Student: Which surface of this acylphosphatase from Chlamydiia does the binder cover?

Tutor: Mainly an exposed strand near the target's C-terminus, along with neighboring loops and helices. The 94-residue minibinder lays its third strand alongside it, backbone to backbone. All structures and outcomes here come from computation, not experiment.

Student: The target sequence is MSDFEFKNIKLELHVIVWGRVQGVGFRMAARHYALKYNLVGSVQNLEDGNVEIFAQGSRQELEKFIQDIKDHFNHGYIARMDTKYSKPTHAFHQFMILS

The starting binder is MEEEEEEYTPEELEEMLEVLLKETLKELGIEEKDIEILKKAAYKTRAGDGRPAYELIVAFYDKENEEPFETGVWFVAGINYPKFADILKSAKER

This is the structural model for those sequences.
């Protein structure tokens, strides 16, 4: 395994989600799954119709979180998902839904 | 159903991977000369409703700041998405 796989450290995942993702319970579902994996971060609707997520936790927790969201909205809701893994760039203490 | 909605050629997928890398570096303020590529891959997959989908992954190490990044795009083929699809269309028209 490469030293660059982010194992055993806290990572930040930044996600932008396109599709029929506003007004469908997406933000509440994201918070539900974030709490399931003890993630901190945020979710908010963007003015362009997309949803933005920040989540922090282990690589494995973040991957499970994303997969649960995909499985939850699997019938044509999500059309595109952009993900970025990096070192933490925000200070989060809980998982919040933002306006 | 005998027809898929859209399929991308290997050349188109490579162009999309290059766009993904360059846009990610621009957003982060990182110069291409300062990175080491760790992964550049495209995968054909399926959405939950069975439509063809693609996953593009670029991972790199920023040598100057000594930190890794991984960026990815998952998208359903044939659906028009403003930013990424427009970049692909523009590249084809050159």
């Amino acid at each position: 395994m490469s030293d660059f796989e982010f194992k055993n450290i806290k990572l930040e995942l930044h996600v932008i989600v396109w599709g029929r993702v506003q007004g469908v319970g997406f933000r509440m579902a994201a918070r539900h799954y974030a709490l399931k994996y003890n993630l901190v971060g945020s979710v908010q609707n963007l003015e362009d119709g997309n949803v933005e997520i920040f989540a922090q936790g282990s690589r494995q927790e973040l991957e499970k979180f994303i997969q649960d969201i995909k499985d939850h909205f699997n019938h044509g809701y999500i059309a595109r998902m952009d993900t970025k893994y990096s070192k933490p760039t925000h200070a989060f203490h809980q998982f919040m839904i933002l306006s | 159903m005998e027809e898929e909605e859209e399929e991308y050629t290997p050349e188109e997928l490579e162009e999309m991977l290059e766009v993904l890398l360059k846009e990610t570096l621009k957003e982060l303020g990182i110069e291409e000369k300062d990175i080491e590529i760790l992964k550049k891959a495209a995968y054909k997959t399926r959405a939950g409703d069975g439509r063809p989908a693609y996953e593009l992954i670029v991972a790199f190490y920023d040598k100057e700041n000594e930190e890794p990044f991984e960026t990815g795009v998952w998208f359903v083929a044939g659906i028009n998405y403003p930013k990424f699809a427009d970049i692909l269309k523009s590249a084809k028209e050159r």

The first design makes E70Q and V76E. Binder Glu70 forms a salt bridge with target Arg59 and pairs with Tyr85; binder Val76 pairs with target Ala79. True or false: it is predicted to bind less tightly than the parent sequence.

Tutor: True. Both backbone pairings survive, but Gln70, now touching target Phe4, offers Arg59 only a hydrogen bond. Losing the charge pair may cost something, as may putting glutamate against a small nonpolar residue.

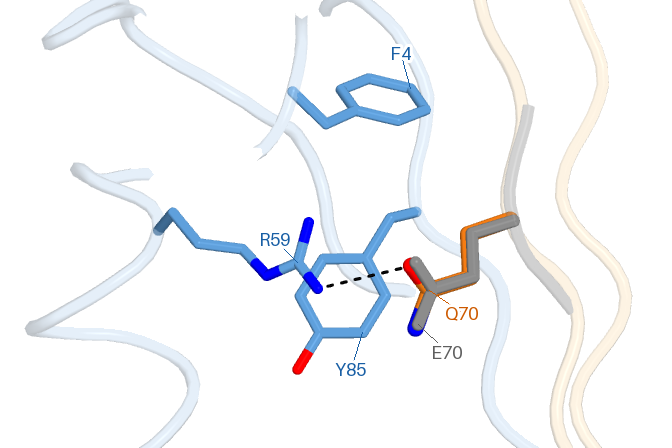
E70Q with target Phe4, Arg59 and Tyr85, showing the old side chain in gray, the new in orange and the target's residues in blue. Each close-up shows one of several predicted models, with close polar atoms joined by dashes; the text counts only contacts that most of the models share.

Student: Binder Glu27 forms a salt bridge with target Lys84, while Tyr61 has no steady contact. Are E27K and Y61F together predicted to be neutral?

Tutor: Yes, about neutral. Neither new residue engages the target, so that salt bridge seems dispensable.

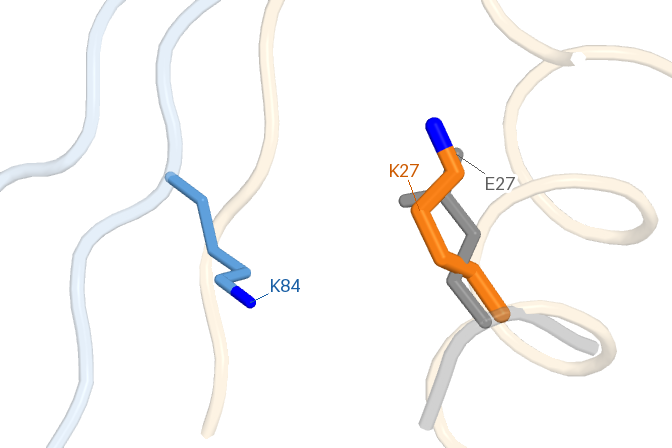
E27K with target Lys84.

Student: Binder Glu67 forms a salt bridge with target Lys87, and Phe75 rests against target Arg80. Up, down or flat: where do E67D and F75Y send predicted binding?

Tutor: Far down. The design has no reliable placement on the target, so its contacts cannot tell us whether the shorter acid or the added hydroxyl is responsible.

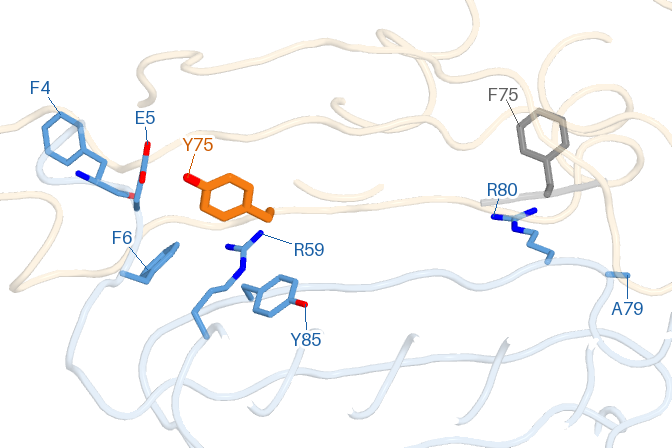
F75Y laid onto the parent sequence's pose, with target residues including Ala79 and Arg80.

Student: Binder Phe84 only grazes target Arg80, and Ala85 has no steady contact. Do F84V and A85T leave modelled binding unchanged?

Tutor: Yes, roughly. Val84 still grazes Arg80 and Thr85 stays clear, so both look peripheral. Binder Tyr81 slips off Arg80 at little apparent cost.

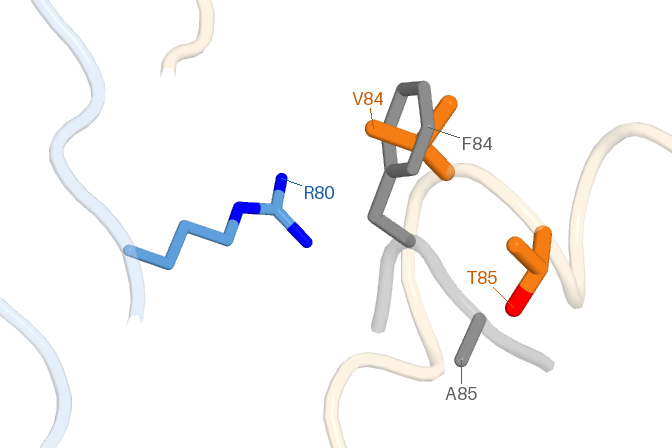
F84V and A85T with target Arg80.

Student: Binder Asp49 makes a backbone hydrogen bond to target Asn74 and lies against His75 and Gly76; binder Phe69 touches target Ser86. Is the predicted effect of D49V and F69A positive, negative or null?

Tutor: Negative. Val49 only brushes that loop, Ala69 loses Ser86, and binder Leu38 leaves target Phe4. Binder Gly72 gains a hydrogen bond to target Thr83, but the lost contacts probably outweigh it.

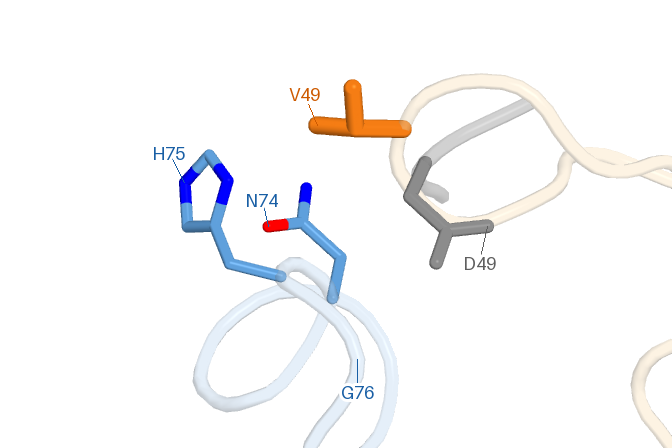
D49V with target Asn74, His75 and Gly76.

Student: Do E27I and A85V impair predicted binding? Of the old residues, only Glu27 has a steady partner, target Lys84.

Tutor: Yes. Neither replacement contacts the target, and binder Tyr81 leaves Arg80. Both losses were tolerated earlier, so the contacts don't explain this drop.

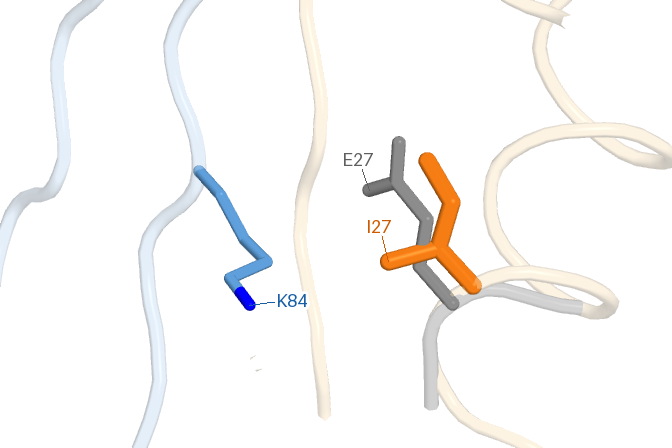
E27I with target Lys84.

Student: E27D shortens that same acid, and W74Y replaces a ring touching target Lys70, Ile78, Ala79 and Arg80, at a position paired with Met81. True or false: predicted binding weakens.

Tutor: False; it is roughly equal. Asp27 keeps the salt bridge, and Tyr74 keeps the pairing while touching Lys70, Ile78 and Met81. Some other contacts go, but binder Glu55 gains a salt bridge to target Lys70. A smaller aromatic seems adequate here.

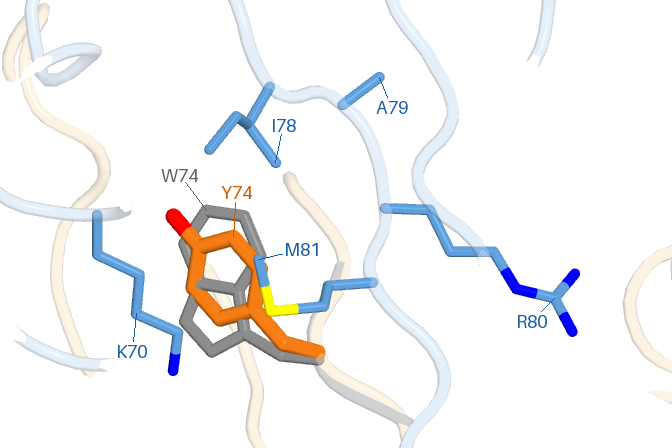
W74Y with target Lys70, Ile78, Ala79, Arg80 and Met81.

Student: Binder Gly72 pairs with target Thr83; binder Tyr81 hydrogen-bonds to target Ala79 and touches Arg80. Are G72A and Y81D expected to be neutral?

Tutor: Yes, approximately. Ala72 keeps the pairing, suggesting room for a methyl group. Asp81 loses the tyrosine's contacts, which appear nonessential in this design.

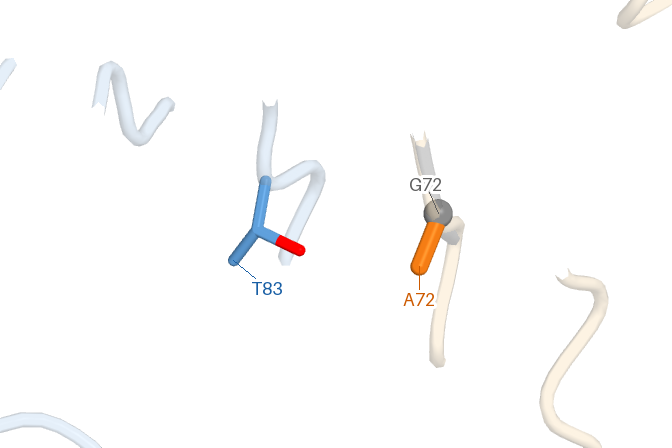
G72A with target Thr83.

Student: Binder Val73 sits against target Arg80 and Asp82, while Pro82 has no steady contact. Is predicted binding up, down or flat with V73G and P82V?

Tutor: Down. Gly73 only skims target Met81 and Asp82, Val82 stays clear, and binder Tyr81 leaves Arg80. Glycine removes packing and favors strands less than valine, though losing the proline could also matter.

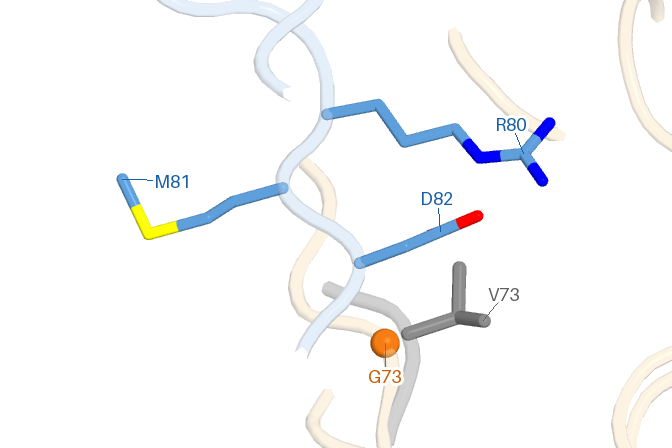
V73G with target Arg80, Met81 and Asp82.

Student: Do Y61D and E70V leave predicted binding unchanged? Binder Tyr61 has no steady partner; Glu70 holds target Arg59 and Tyr85.

Tutor: No, it goes down. Val70 keeps Tyr85 but loses the salt bridge, Asp61 makes no contact, and the binder shifts. Both designs lacking Glu70 fare worse, suggesting its charge matters, though each carries a second change.

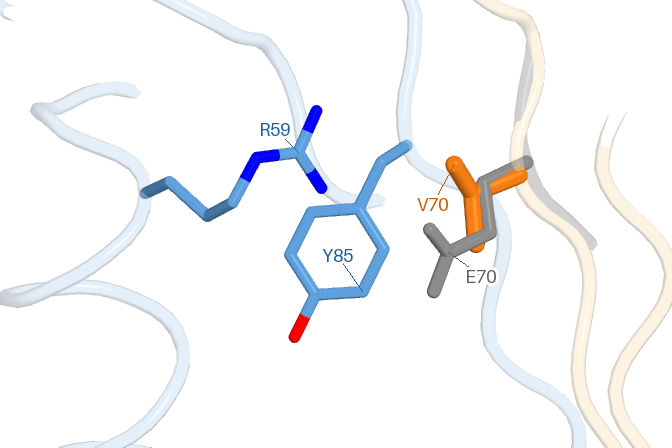
E70V with target Arg59 and Tyr85.

Student: D49Q alters the residue on the target's Asn74 loop, and K83A one with no steady contact. Is the predicted effect positive, negative or null?

Tutor: Strongly negative. Gln49 loses the loop, Ala83 just brushes target Arg80, and the binder shifts, giving up several other contacts. As with valine, replacing Asp49 may loosen an anchor.

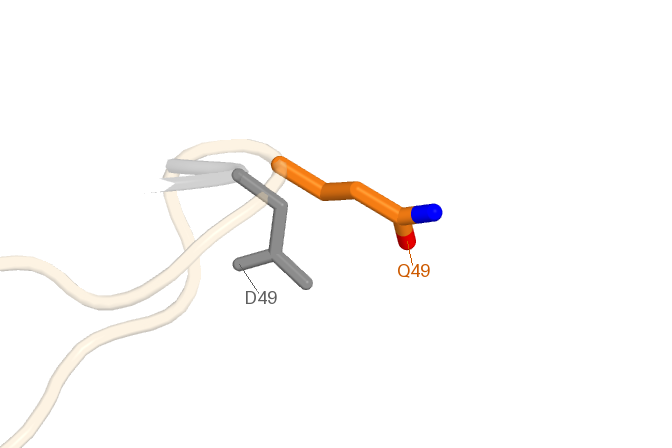
D49Q, with the old binder laid onto the new pose.

Student: Binder Ile79 touches target Ala79, and binder Lys83 has no steady partner. Do I79A and K83P impair predicted binding?

Tutor: No, they improve it, and this design becomes the parent sequence. The new alanine has no steady contact and Pro83 only grazes target Arg80. However, binder Tyr81 gains target Trp18, and Pro82 gains a backbone hydrogen bond with Arg80, although Leu38 leaves target Phe4. Less bulk and a stiffer backbone may seat this loop better; neither change is isolated.

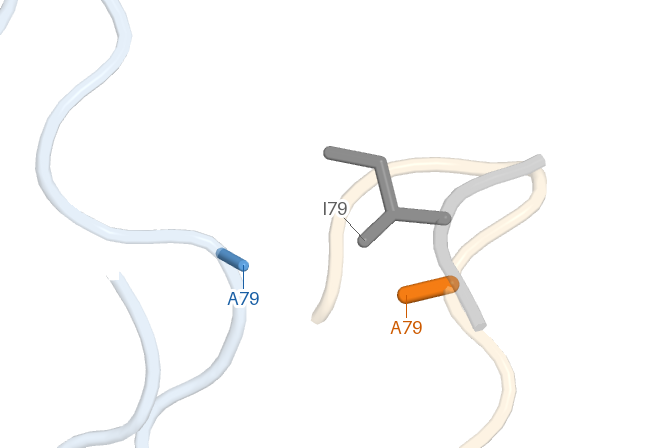
I79A with target Ala79.

Student: Neither binder Glu14 nor Asn80 steadily touches the target. True or false: adding E14K and N80G weakens predicted binding.

Tutor: False; it strengthens, and both changes join the parent sequence. Neither new residue makes a steady contact, so the contacts offer no explanation. Glycine might ease the loop's turn.

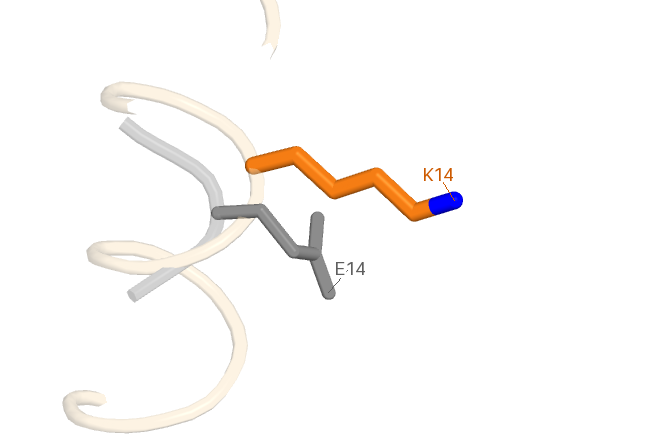
E14K, with no target residue close enough to draw.

Student: Binder Arg46 has no steady partner, while Thr71 hydrogen-bonds to the backbone of target Thr83. Are R46K and T71Y predicted to be neutral?

Tutor: No, detrimental. Lys46 stays clear. Tyr71 gives up the hydrogen bond and leans on target Lys84, which loses its salt bridge to binder Glu27. A bulky ring probably cannot replace threonine's short reach to the backbone.

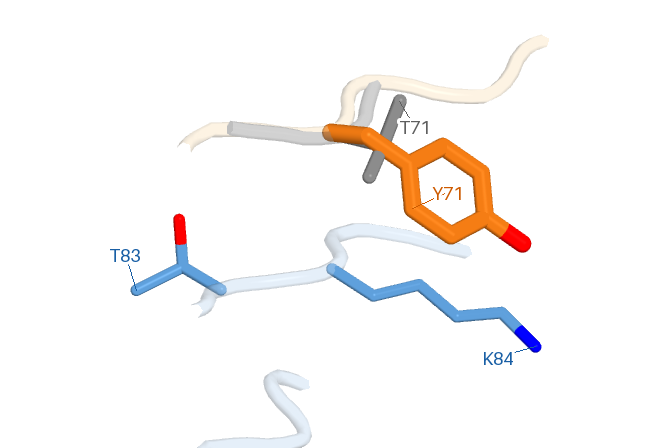
T71Y with target Thr83 and Lys84.

Student: What about T71Y with E32K, in a binder loop position lacking steady contact? Is predicted binding up, down or flat?

Tutor: Far down. Tyr71 makes the same trade, and binder Tyr81 also loses target Trp18 and Arg80. The shared tyrosine is the likely liability, but Lys32 touches nothing steadily, leaving the larger drop hard to assign.

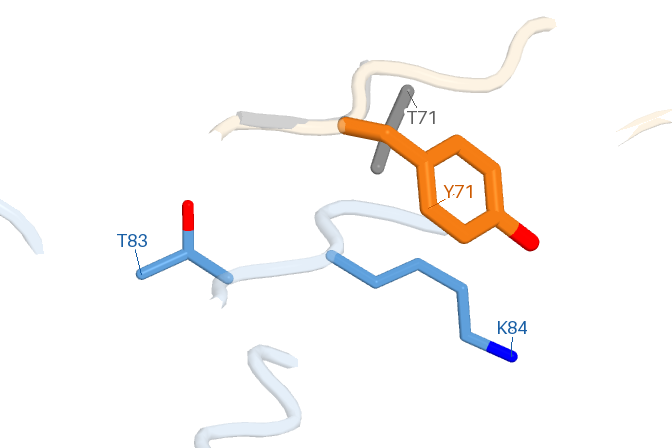
T71Y with target Thr83 and Lys84, in the design carrying E32K.

Student: Binder Phe69 touches target Ser86, and Gly72 pairs with target Thr83. Do F69Y and G72E leave modelled binding unchanged?

Tutor: No, it falls sharply. Both contacts persist and Glu72 gains a salt bridge to target Lys70, but binder Trp74 loses Arg80. Glutamate might crowd a site that tolerated alanine, or the tyrosine could be responsible.

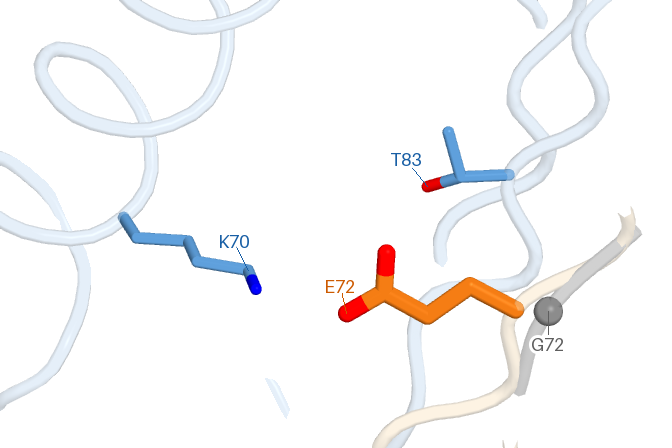
G72E with target Lys70 and Thr83.

Student: Is the predicted effect of F69Y with T24S positive, negative or null? Binder Phe69 rests on target Ser86; Thr24 has no steady contact.

Tutor: Strongly negative. Tyr69 still touches Ser86 and Ser24 stays clear, so the contacts don't explain it. Two large drops share F69Y, which casts suspicion on the added hydroxyl.

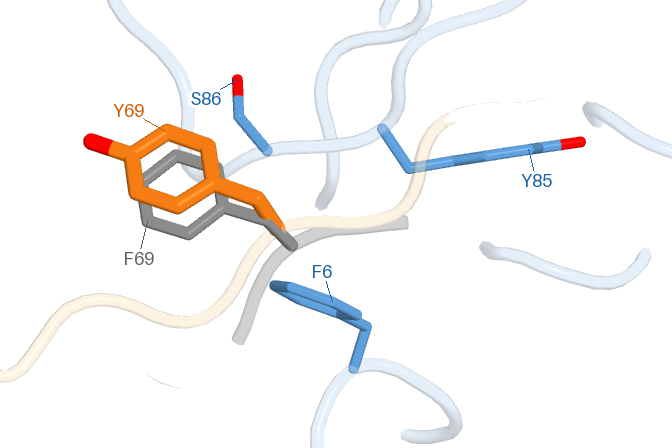
F69Y with target Phe6, Tyr85 and Ser86.

Student: Which design is best overall?

Tutor: The one carrying E14K, I79A, N80G and K83P, predicted to bind far better than the start, with a confidently modelled interface. Its sequence is MEEEEEEYTPEELKEMLEVLLKETLKELGIEEKDIEILKKAAYKTRAGDGRPAYELIVAFYDKENEEPFETGVWFVAGAGYPPFADILKSAKER

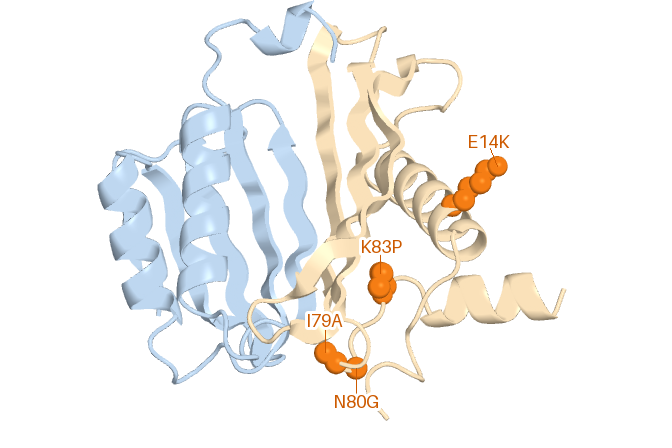
The final complex, with the target pale blue, the binder pale orange and the changed side chains as orange spheres.

Student: So what does this target want from a binder?

Tutor: The predictions favor a strand whose positions 70, 72, 74 and 76 pair with target Tyr85, Thr83, Met81 and Ala79. Along it, they favor phenylalanine at 69, glutamate at 70 facing target Arg59, threonine at 71, glycine or alanine at 72, valine at 73 and an aromatic at 74. Binder Glu67, Phe75 and Val76 are best retained, as is Asp49 against the target's Asn74 loop.

They also favor a binder loop with small residues at 79 and 80 and proline at 83, where Tyr81 reaches target Trp18 and Arg80. The salt bridge to target Lys84 looks optional. They disfavor tyrosine at binder positions 69 and 71, glycine at 73 and losing the acid at 49 or 70. Since every change came paired with another, each single-position preference remains an inference.